User: How does a binder grip a mostly helical surface where glutamates lie among hydrophobic side chains? The target is bacterial uroporphyrinogen-III C-methyltransferase, and the binder is a nanobody, numbered sequentially rather than by an antibody scheme.

Target: MSEIKLVRIYDHEQPEGYRILVDRMWPRGMSKIKADLGEWDKQIGPTNELRKWFNHEDEKFPKFEEKYIKELDDNDFTPEFIKTVREKLQQGDVLFLYGAKNREHNQAVVLKEYVEEKL

Starting binder: EVQLLESGGGEVQPGGSLRLSCAASGFTSPLLEKSWYRQAPGKQREWVSTISFLGKIFYAESVKGRFTISRDNAKNTLYLQMSSLRAEDTAVYYCARQRGPLRGITNENYVDVWGQGTLVTVKP

This is the structural model for those sequences.
């Protein structure tokens, strides 16, 4: 069964799948050739304001989740993003690529849970 | 390490009420999908209720209208308010955290953390 997988874009070994970068900002030091993206959906990422507020502070993650979910609910791009993910899942796994070091407390974790509930 | 700890179990008369709590410890999201399961003596463990990541609520038919699931995100705590209790509700009740598709909410294979359980006994 096809699934959404979270993949840190800097990992040396990465699974097969349709590659979607979900960071708003381009990952530092990454070339477009190495990234090998199917698409870059920067509009789905948290706003600069929310990222600055979170500032990688793990204790803020529960509130970050609530704030980011609200951004996703209010984001006109969200329905289009979900439609794309639904369509690509018919063809195989979909990879949400992210740059953050913390694999458990980042926006891609929230986005995956959000999208899976809407599919 | 993430742990789930149930409390609030005990003995109650038929028609009575109990509130179960499930406190999550360790660094974990309070929004992750959480469920209550129960296992009566000699029976398979069965799904009771789920509150989803986005707050949608689901109940097994046998408890609908009598049980209410809720969560307190600030306390990272899940609740099950049980009322109009019957002898059939006697079981060990388990809190569970799940990851996976919403359409598989009754599927134990998506549970990644189980609590130890709390016994609820409805007296005859």
């Amino acid at each position: 069964m096809s699934e959404i997988k979270l993949v840190r874009i800097y990992d040396h070994e990465q699974p097969e799948g349709y590659r979607i970068l979900v960071d708003r900002m381009w990952p530092r030091g990454m070339s477009k050739i190495k990234a090998d993206l199917g698409e870059w959906d920067k509009q789905i990422g948290p706003t600069n304001e929310l990222r600055k507020w979170f500032n990688h502070e793990d204790e803020k993650f529960p509130k970050f989740e609530e704030k980011y979910i609200k951004e996703l609910d209010d984001n006109d791009f969200t329905p289009e993003f979900i439609k794309t993910v639904r369509e690509k899942l018919q063809q195989g796994d979909v990879l949400f690529l992210y740059g953050a070091k913390n694999r458990e407390h980042n926006q891609a974790v929230v986005l995956k849970e959000y999208v899976e509930e809407k599919l | 390490e993430v742990q789930l700890l149930e409390s609030g179990g005990g003995e109650v008369q038929p028609g009575g009420s109990l509130r179960l709590s499930c406190a999550a410890s360790g660094f974990t999201s309070p929004l992750l999908e959480k469920s209550w399961y129960r296992q009566a003596p000699g029976k398979q463990r069965e799904w009771v209720s789920t509150i989803s990541f986005l707050g949608k609520i689901f109940y097994a038919e046998s408890v609908k209208g009598r049980f209410t699931i809720s969560r307190d995100n600030a306390k990272n705590t899940l609740y099950l308010q049980m009322s109009s209790l019957r002898a059939e509700d006697t079981a060990v009740y388990y809190c569970a955290r799940q990851r996976g598709p919403l359409r598989g909410i009754t599927n134990e294979n998506y549970v990644d953390v189980w609590g130890q359980g709390t016994l609820v006994t409805v007296k005859p």

Model: It has to cover greasy groups without stranding charges away from water or a polar partner. All structures and outcomes here come from computational prediction, not from experiment. Each design makes swaps in the parent, the best binder so far.

User: What comes of S to G at position 29, P to V at 30, F to L at 53 and R to T at 99?

Model: The design is far inferior by the score and is dropped. In the parent, CDR1's S29 hydrogen-bonds to target E65 and P30 rests on target P62, while CDR2's F53 covers target I69, V110 and E113. CDR3's R99 only grazes that glutamate. The variant has no reliable placement, and no single swap can be blamed.

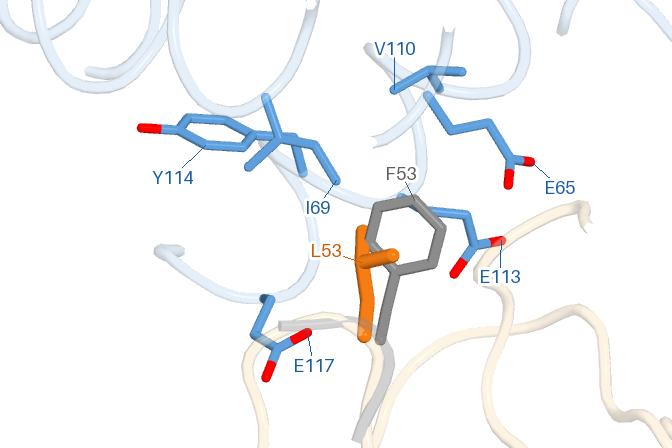
F to L at position 53, with the old side chain gray, the new one orange, and target residues including I69, V110 and E113 blue. These views use one predicted model apiece and draw its polar contacts as dashes; the text follows the consensus of the predictions, so the two can differ.

User: And S to G at position 29 alone?

Model: It is predicted to be harmful, so the parent stays. Glycine lacks the hydroxyl that bonds to target E65 and loosens the backbone, either of which could explain why the binding position becomes uncertain.

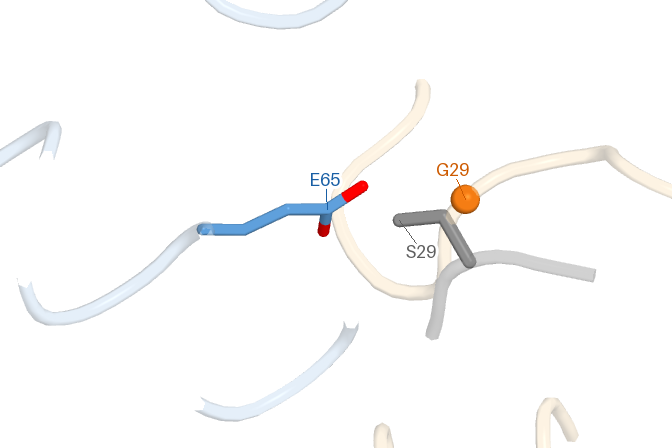
S to G at position 29, beside target E65.

User: What about N to D at position 107?

Model: The swap is predicted to be harmless but brings no gain, and is not kept. Neither residue at this CDR3 position keeps contact with the target.

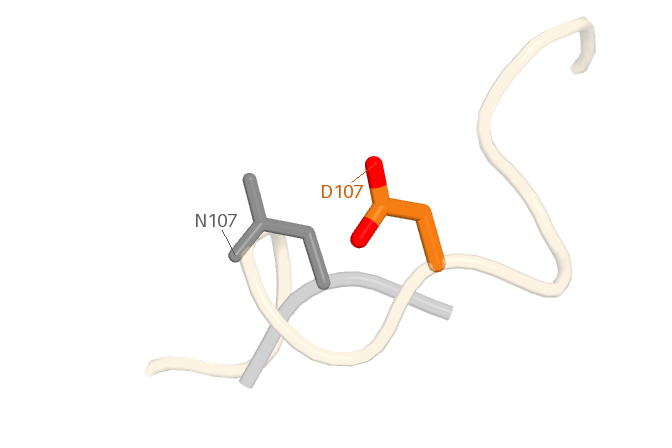
N to D at position 107, with no target residue near enough to draw.

User: P to G at position 30, F to L at 53 and L to I at 102?

Model: This is expected to be a weaker binder and is set aside. Binder G30 only brushes target P62, L53 lacks the ring's contact with target V110, and I102 still meets target E117. Binder S29 also loses its hydrogen bond, and binder E33 comes near target E113, where like charges may repel.

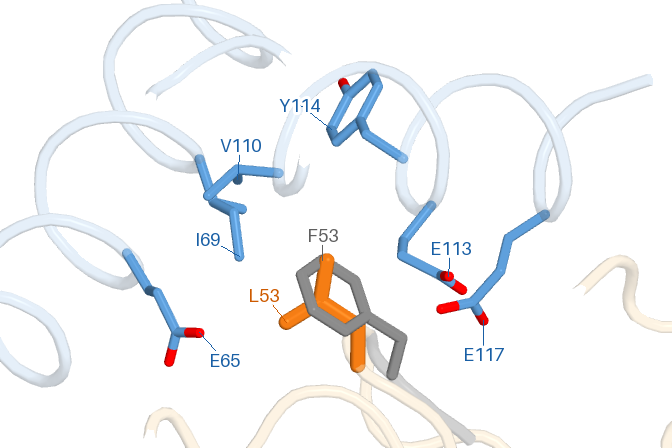
F to L at position 53, among target I69, V110 and E113.

User: E to K at position 33, F to L at 53, P to F at 101 and R to E at 103?

Model: The design is predicted to bind more tightly and becomes the parent. Binder positions 33 and 101 previously have no lasting contacts. Now K33 makes a backbone hydrogen bond with target E113, and F101 lies against target E3, L89, E116 and L119. Binder L53 trades target V110 for Y114, while E103 stays free. Removing an acid near glutamates and adding an aromatic contact both plausibly help, but their effects are not separated.

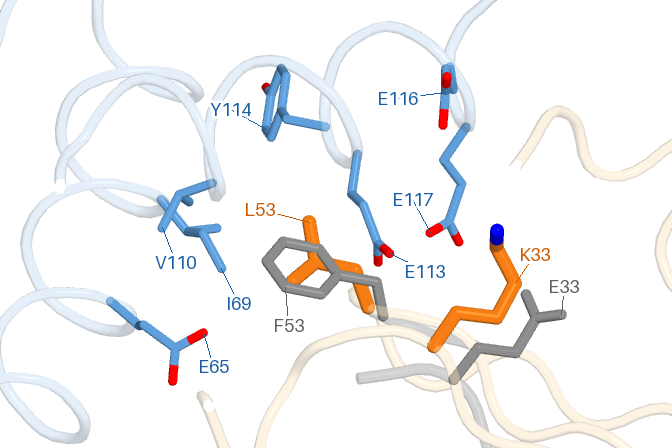
F to L at position 53 and E to K at 33, with target I69, E113, Y114 and E117.

User: T to V at position 28, S to V at 29, L to F at 53 and R to G at 97?

Model: Together they are predicted to be very damaging, and the parent stands. No dependable complex emerges. The swaps remove binder S29's hydroxyl, which bonds to target E65, and R97's salt bridge to target E104. Those losses may matter more than changing the lightly engaged T28 or restoring F53.

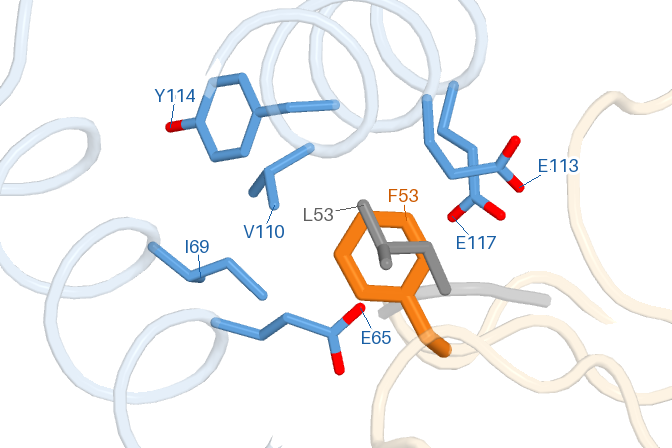
L to F at position 53, near target I69, E113 and Y114.

User: What does G to K at position 100 do?

Model: Predicted binding is much weaker, so it is discarded. Binder G100 just reaches target E116, and lysine might seem a natural partner, yet the binder finds no convincing position. The loop may need glycine's small size or unusual backbone angles.

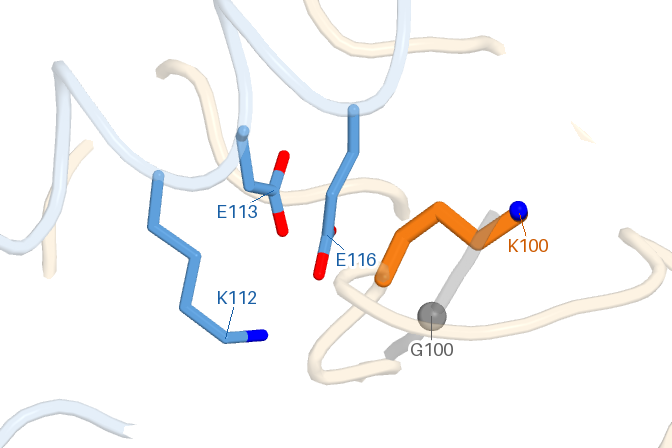
G to K at position 100, overlaid on the parent's pose beside target K112, E113 and E116.

User: L to A at position 32, G to Y at 100 and F to L at 101?

Model: By the score, this is far inferior to the parent, which stays. The swaps shrink binder L32, which covers target V109 and E113, remove F101's broadly contacting ring, and add bulk at 100. Any could contribute, and the new contacts are uncertain.

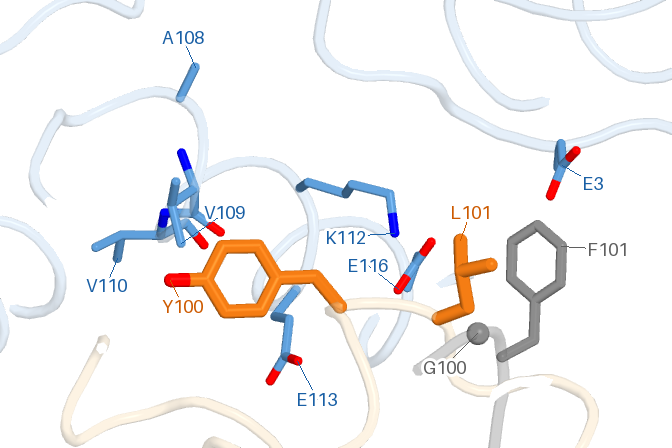
F to L at position 101 and G to Y at 100, overlaid on the parent's pose near target E3, K112 and E116.

User: S to K at position 29?

Model: The swap is predicted to be very harmful and is rejected. The parent's serine fits against target F61 and bonds to E65. Lysine gives no trustworthy pose, perhaps being too long despite its complementary charge.

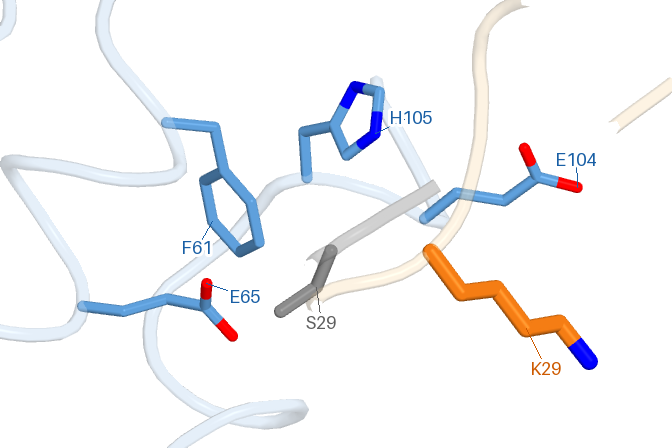
S to K at position 29, with target F61, E65, E104 and H105.

User: G to L at position 104?

Model: This is predicted to be advantageous and is carried forward. Glycine has no stable contact, whereas leucine reaches from CDR3 to target M1, probably adding hydrophobic burial.

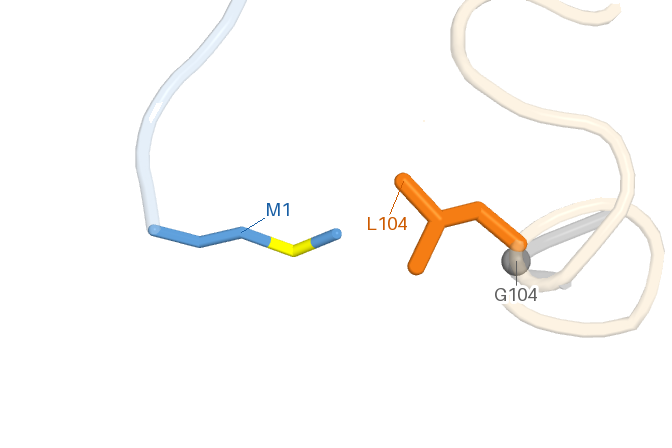
G to L at position 104, beside target M1.

User: L to W at position 54?

Model: A much weaker binder is expected, so leucine stays. It nestles among target I69, Y114, E117 and K118, with a backbone hydrogen bond to E117. Tryptophan leaves the complex unresolved, suggesting that its rings do not fit.

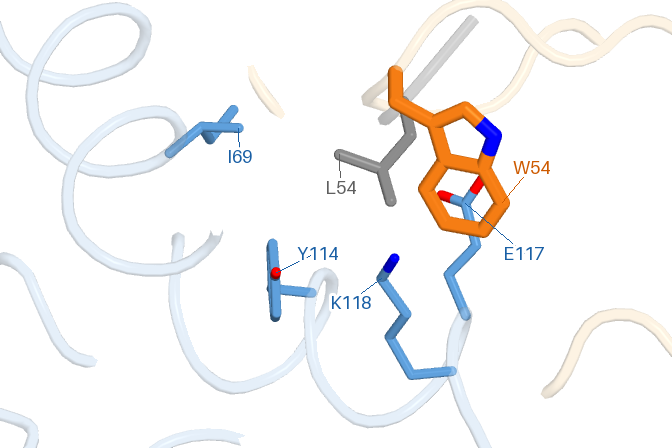
L to W at position 54, overlaid on the parent's pose among target I69, Y114, E117 and K118.

User: And L to R at position 54?

Model: Arginine is also predicted to be very damaging and is dropped. Its placement is unreliable, but it would bring a long, charged group into a partly greasy site beside target K118. Both replacements suggest a need for compact hydrophobic packing.

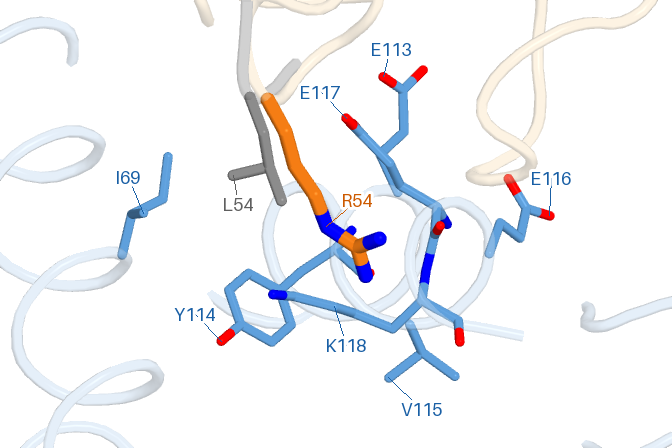
L to R at position 54, overlaid on the parent's pose near target Y114, E117 and K118.

User: L to Y at position 53, G to K at 100 and Y to M at 110?

Model: The design is far inferior by the score and is not kept. It has no settled pose. Tyrosine may crowd the site where binder L53 meets target I69 and Y114, and Y110 only skims target M1 in the parent. The lysine swap, already unfavorable alone, could suffice.

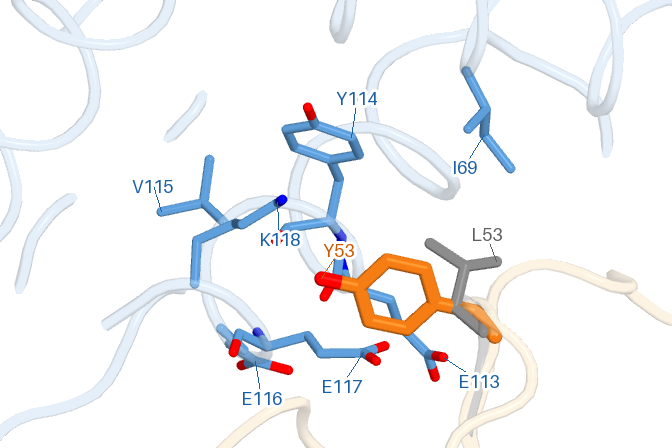
L to Y at position 53, overlaid on the parent's pose near target I69, E113 and Y114.

User: S to T at position 52?

Model: The swap is predicted to be helpful and joins the parent. Threonine keeps serine's hydrogen bond to target E117 and also presses against that residue, presumably through its extra methyl. This apparently outweighs losing binder F27's backbone bond to target H105 and the contacts of binder F101 and L104 with target M1.

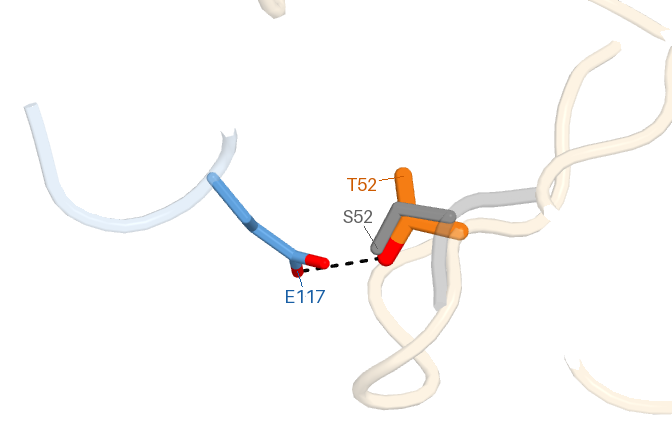
S to T at position 52, beside target E117.

User: S to G at position 29, P to G at 30 and Q to P at 98?

Model: This design is superior by the score and replaces the parent. Binder position 30 gives up packing against target P62, and both G30 and L31 gain backbone hydrogen bonds to target E65. Binder K33 gains salt bridges to target E113 and E116, while P98 loses glutamine's faint touch on E113.

Replacing proline at 30 frees a backbone NH, which may help the loop hold a carboxylate. In this parent S29 already lacks its hydrogen bond, so glycine may cost less than before. No swap's share is isolated.

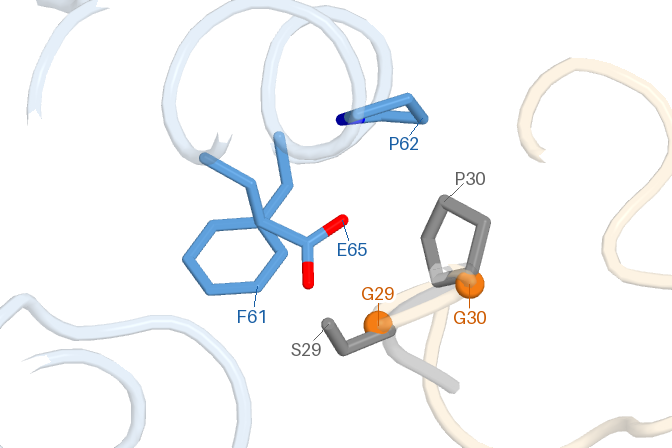
S to G at position 29 and P to G at 30, with target F61, P62 and E65.

User: L to E at position 31, K to V at 33 and L to Q at 53?

Model: The binder is predicted to bind far more weakly, so the parent remains. No credible arrangement appears. Likely causes are an acid where binder L31 meets target E65, the loss of K33's salt bridges, and a polar amide where L53 covers target I69 and Y114.

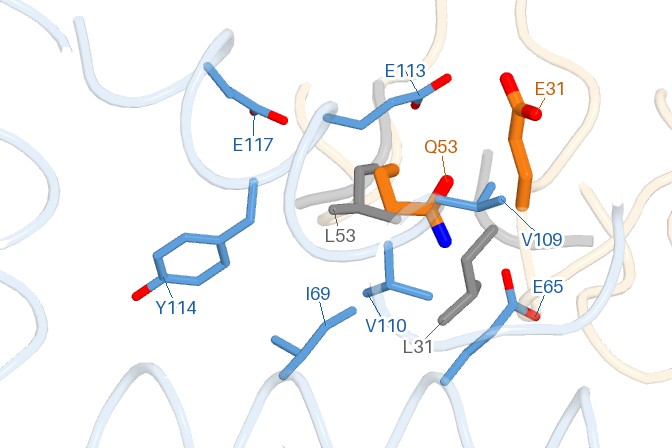
L to Q at position 53 and L to E at 31, overlaid on the parent's pose near target E65, I69 and Y114.

User: R to D at position 97, G to R at 100 and L to N at 102?

Model: These are predicted to be very harmful together and are discarded. They reverse the charge of binder R97, now paired with target E113, replace the glycine beside target K112 and E116, and make L102's contact with target E117 polar. Without a clear pose, these remain possible explanations only.

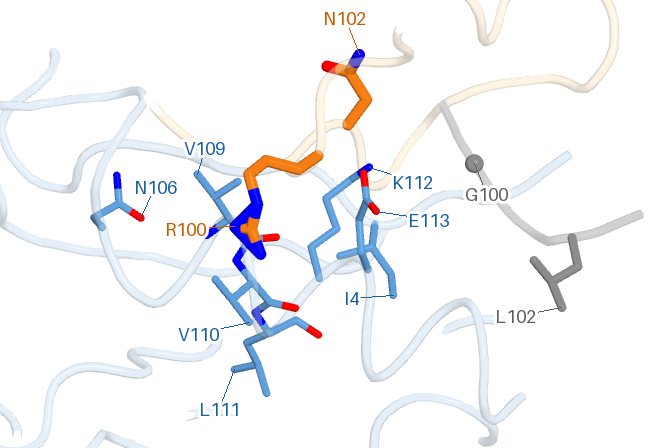
G to R at position 100 and L to N at 102, overlaid on the parent's pose near target V109, K112 and E113.

User: Which design is best overall, and what does this target want?

Model: The best is the current parent, far superior to the start by the score, with a confidently predicted interface. It carries G29, G30, K33, T52, L53, P98, F101, E103 and L104.

Its sequence is: EVQLLESGGGEVQPGGSLRLSCAASGFTGGLLKKSWYRQAPGKQREWVSTITLLGKIFYAESVKGRFTISRDNAKNTLYLQMSSLRAEDTAVYYCARPRGFLELITNENYVDVWGQGTLVTVKP

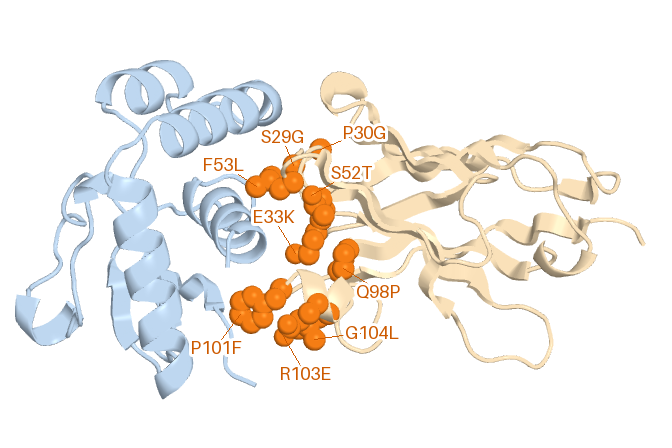
The whole final complex, with the target pale blue, the binder pale orange and side chains changed from the start as orange spheres.

The predictions favor giving the target's glutamates polar partners: the binder's backbone at 30 and 31 for E65, positive K33 for E113 and E116, R97 for E113, and T52's hydroxyl for E117. Framework N73 adds bonds to target P62 and E66.

Among these, they favor hydrophobic cover: binder leucines 53 and 54 over target I69 and Y114, L32 on target V109, L102 on target E117, aromatic F101 against target L89 and L119, and L104 on target M1.

They disfavor tryptophan or arginine at binder position 54 and lysine at 29 or 100, where small residues fare best. Positive charge appears to suit this acidic site only where the side chain also fits.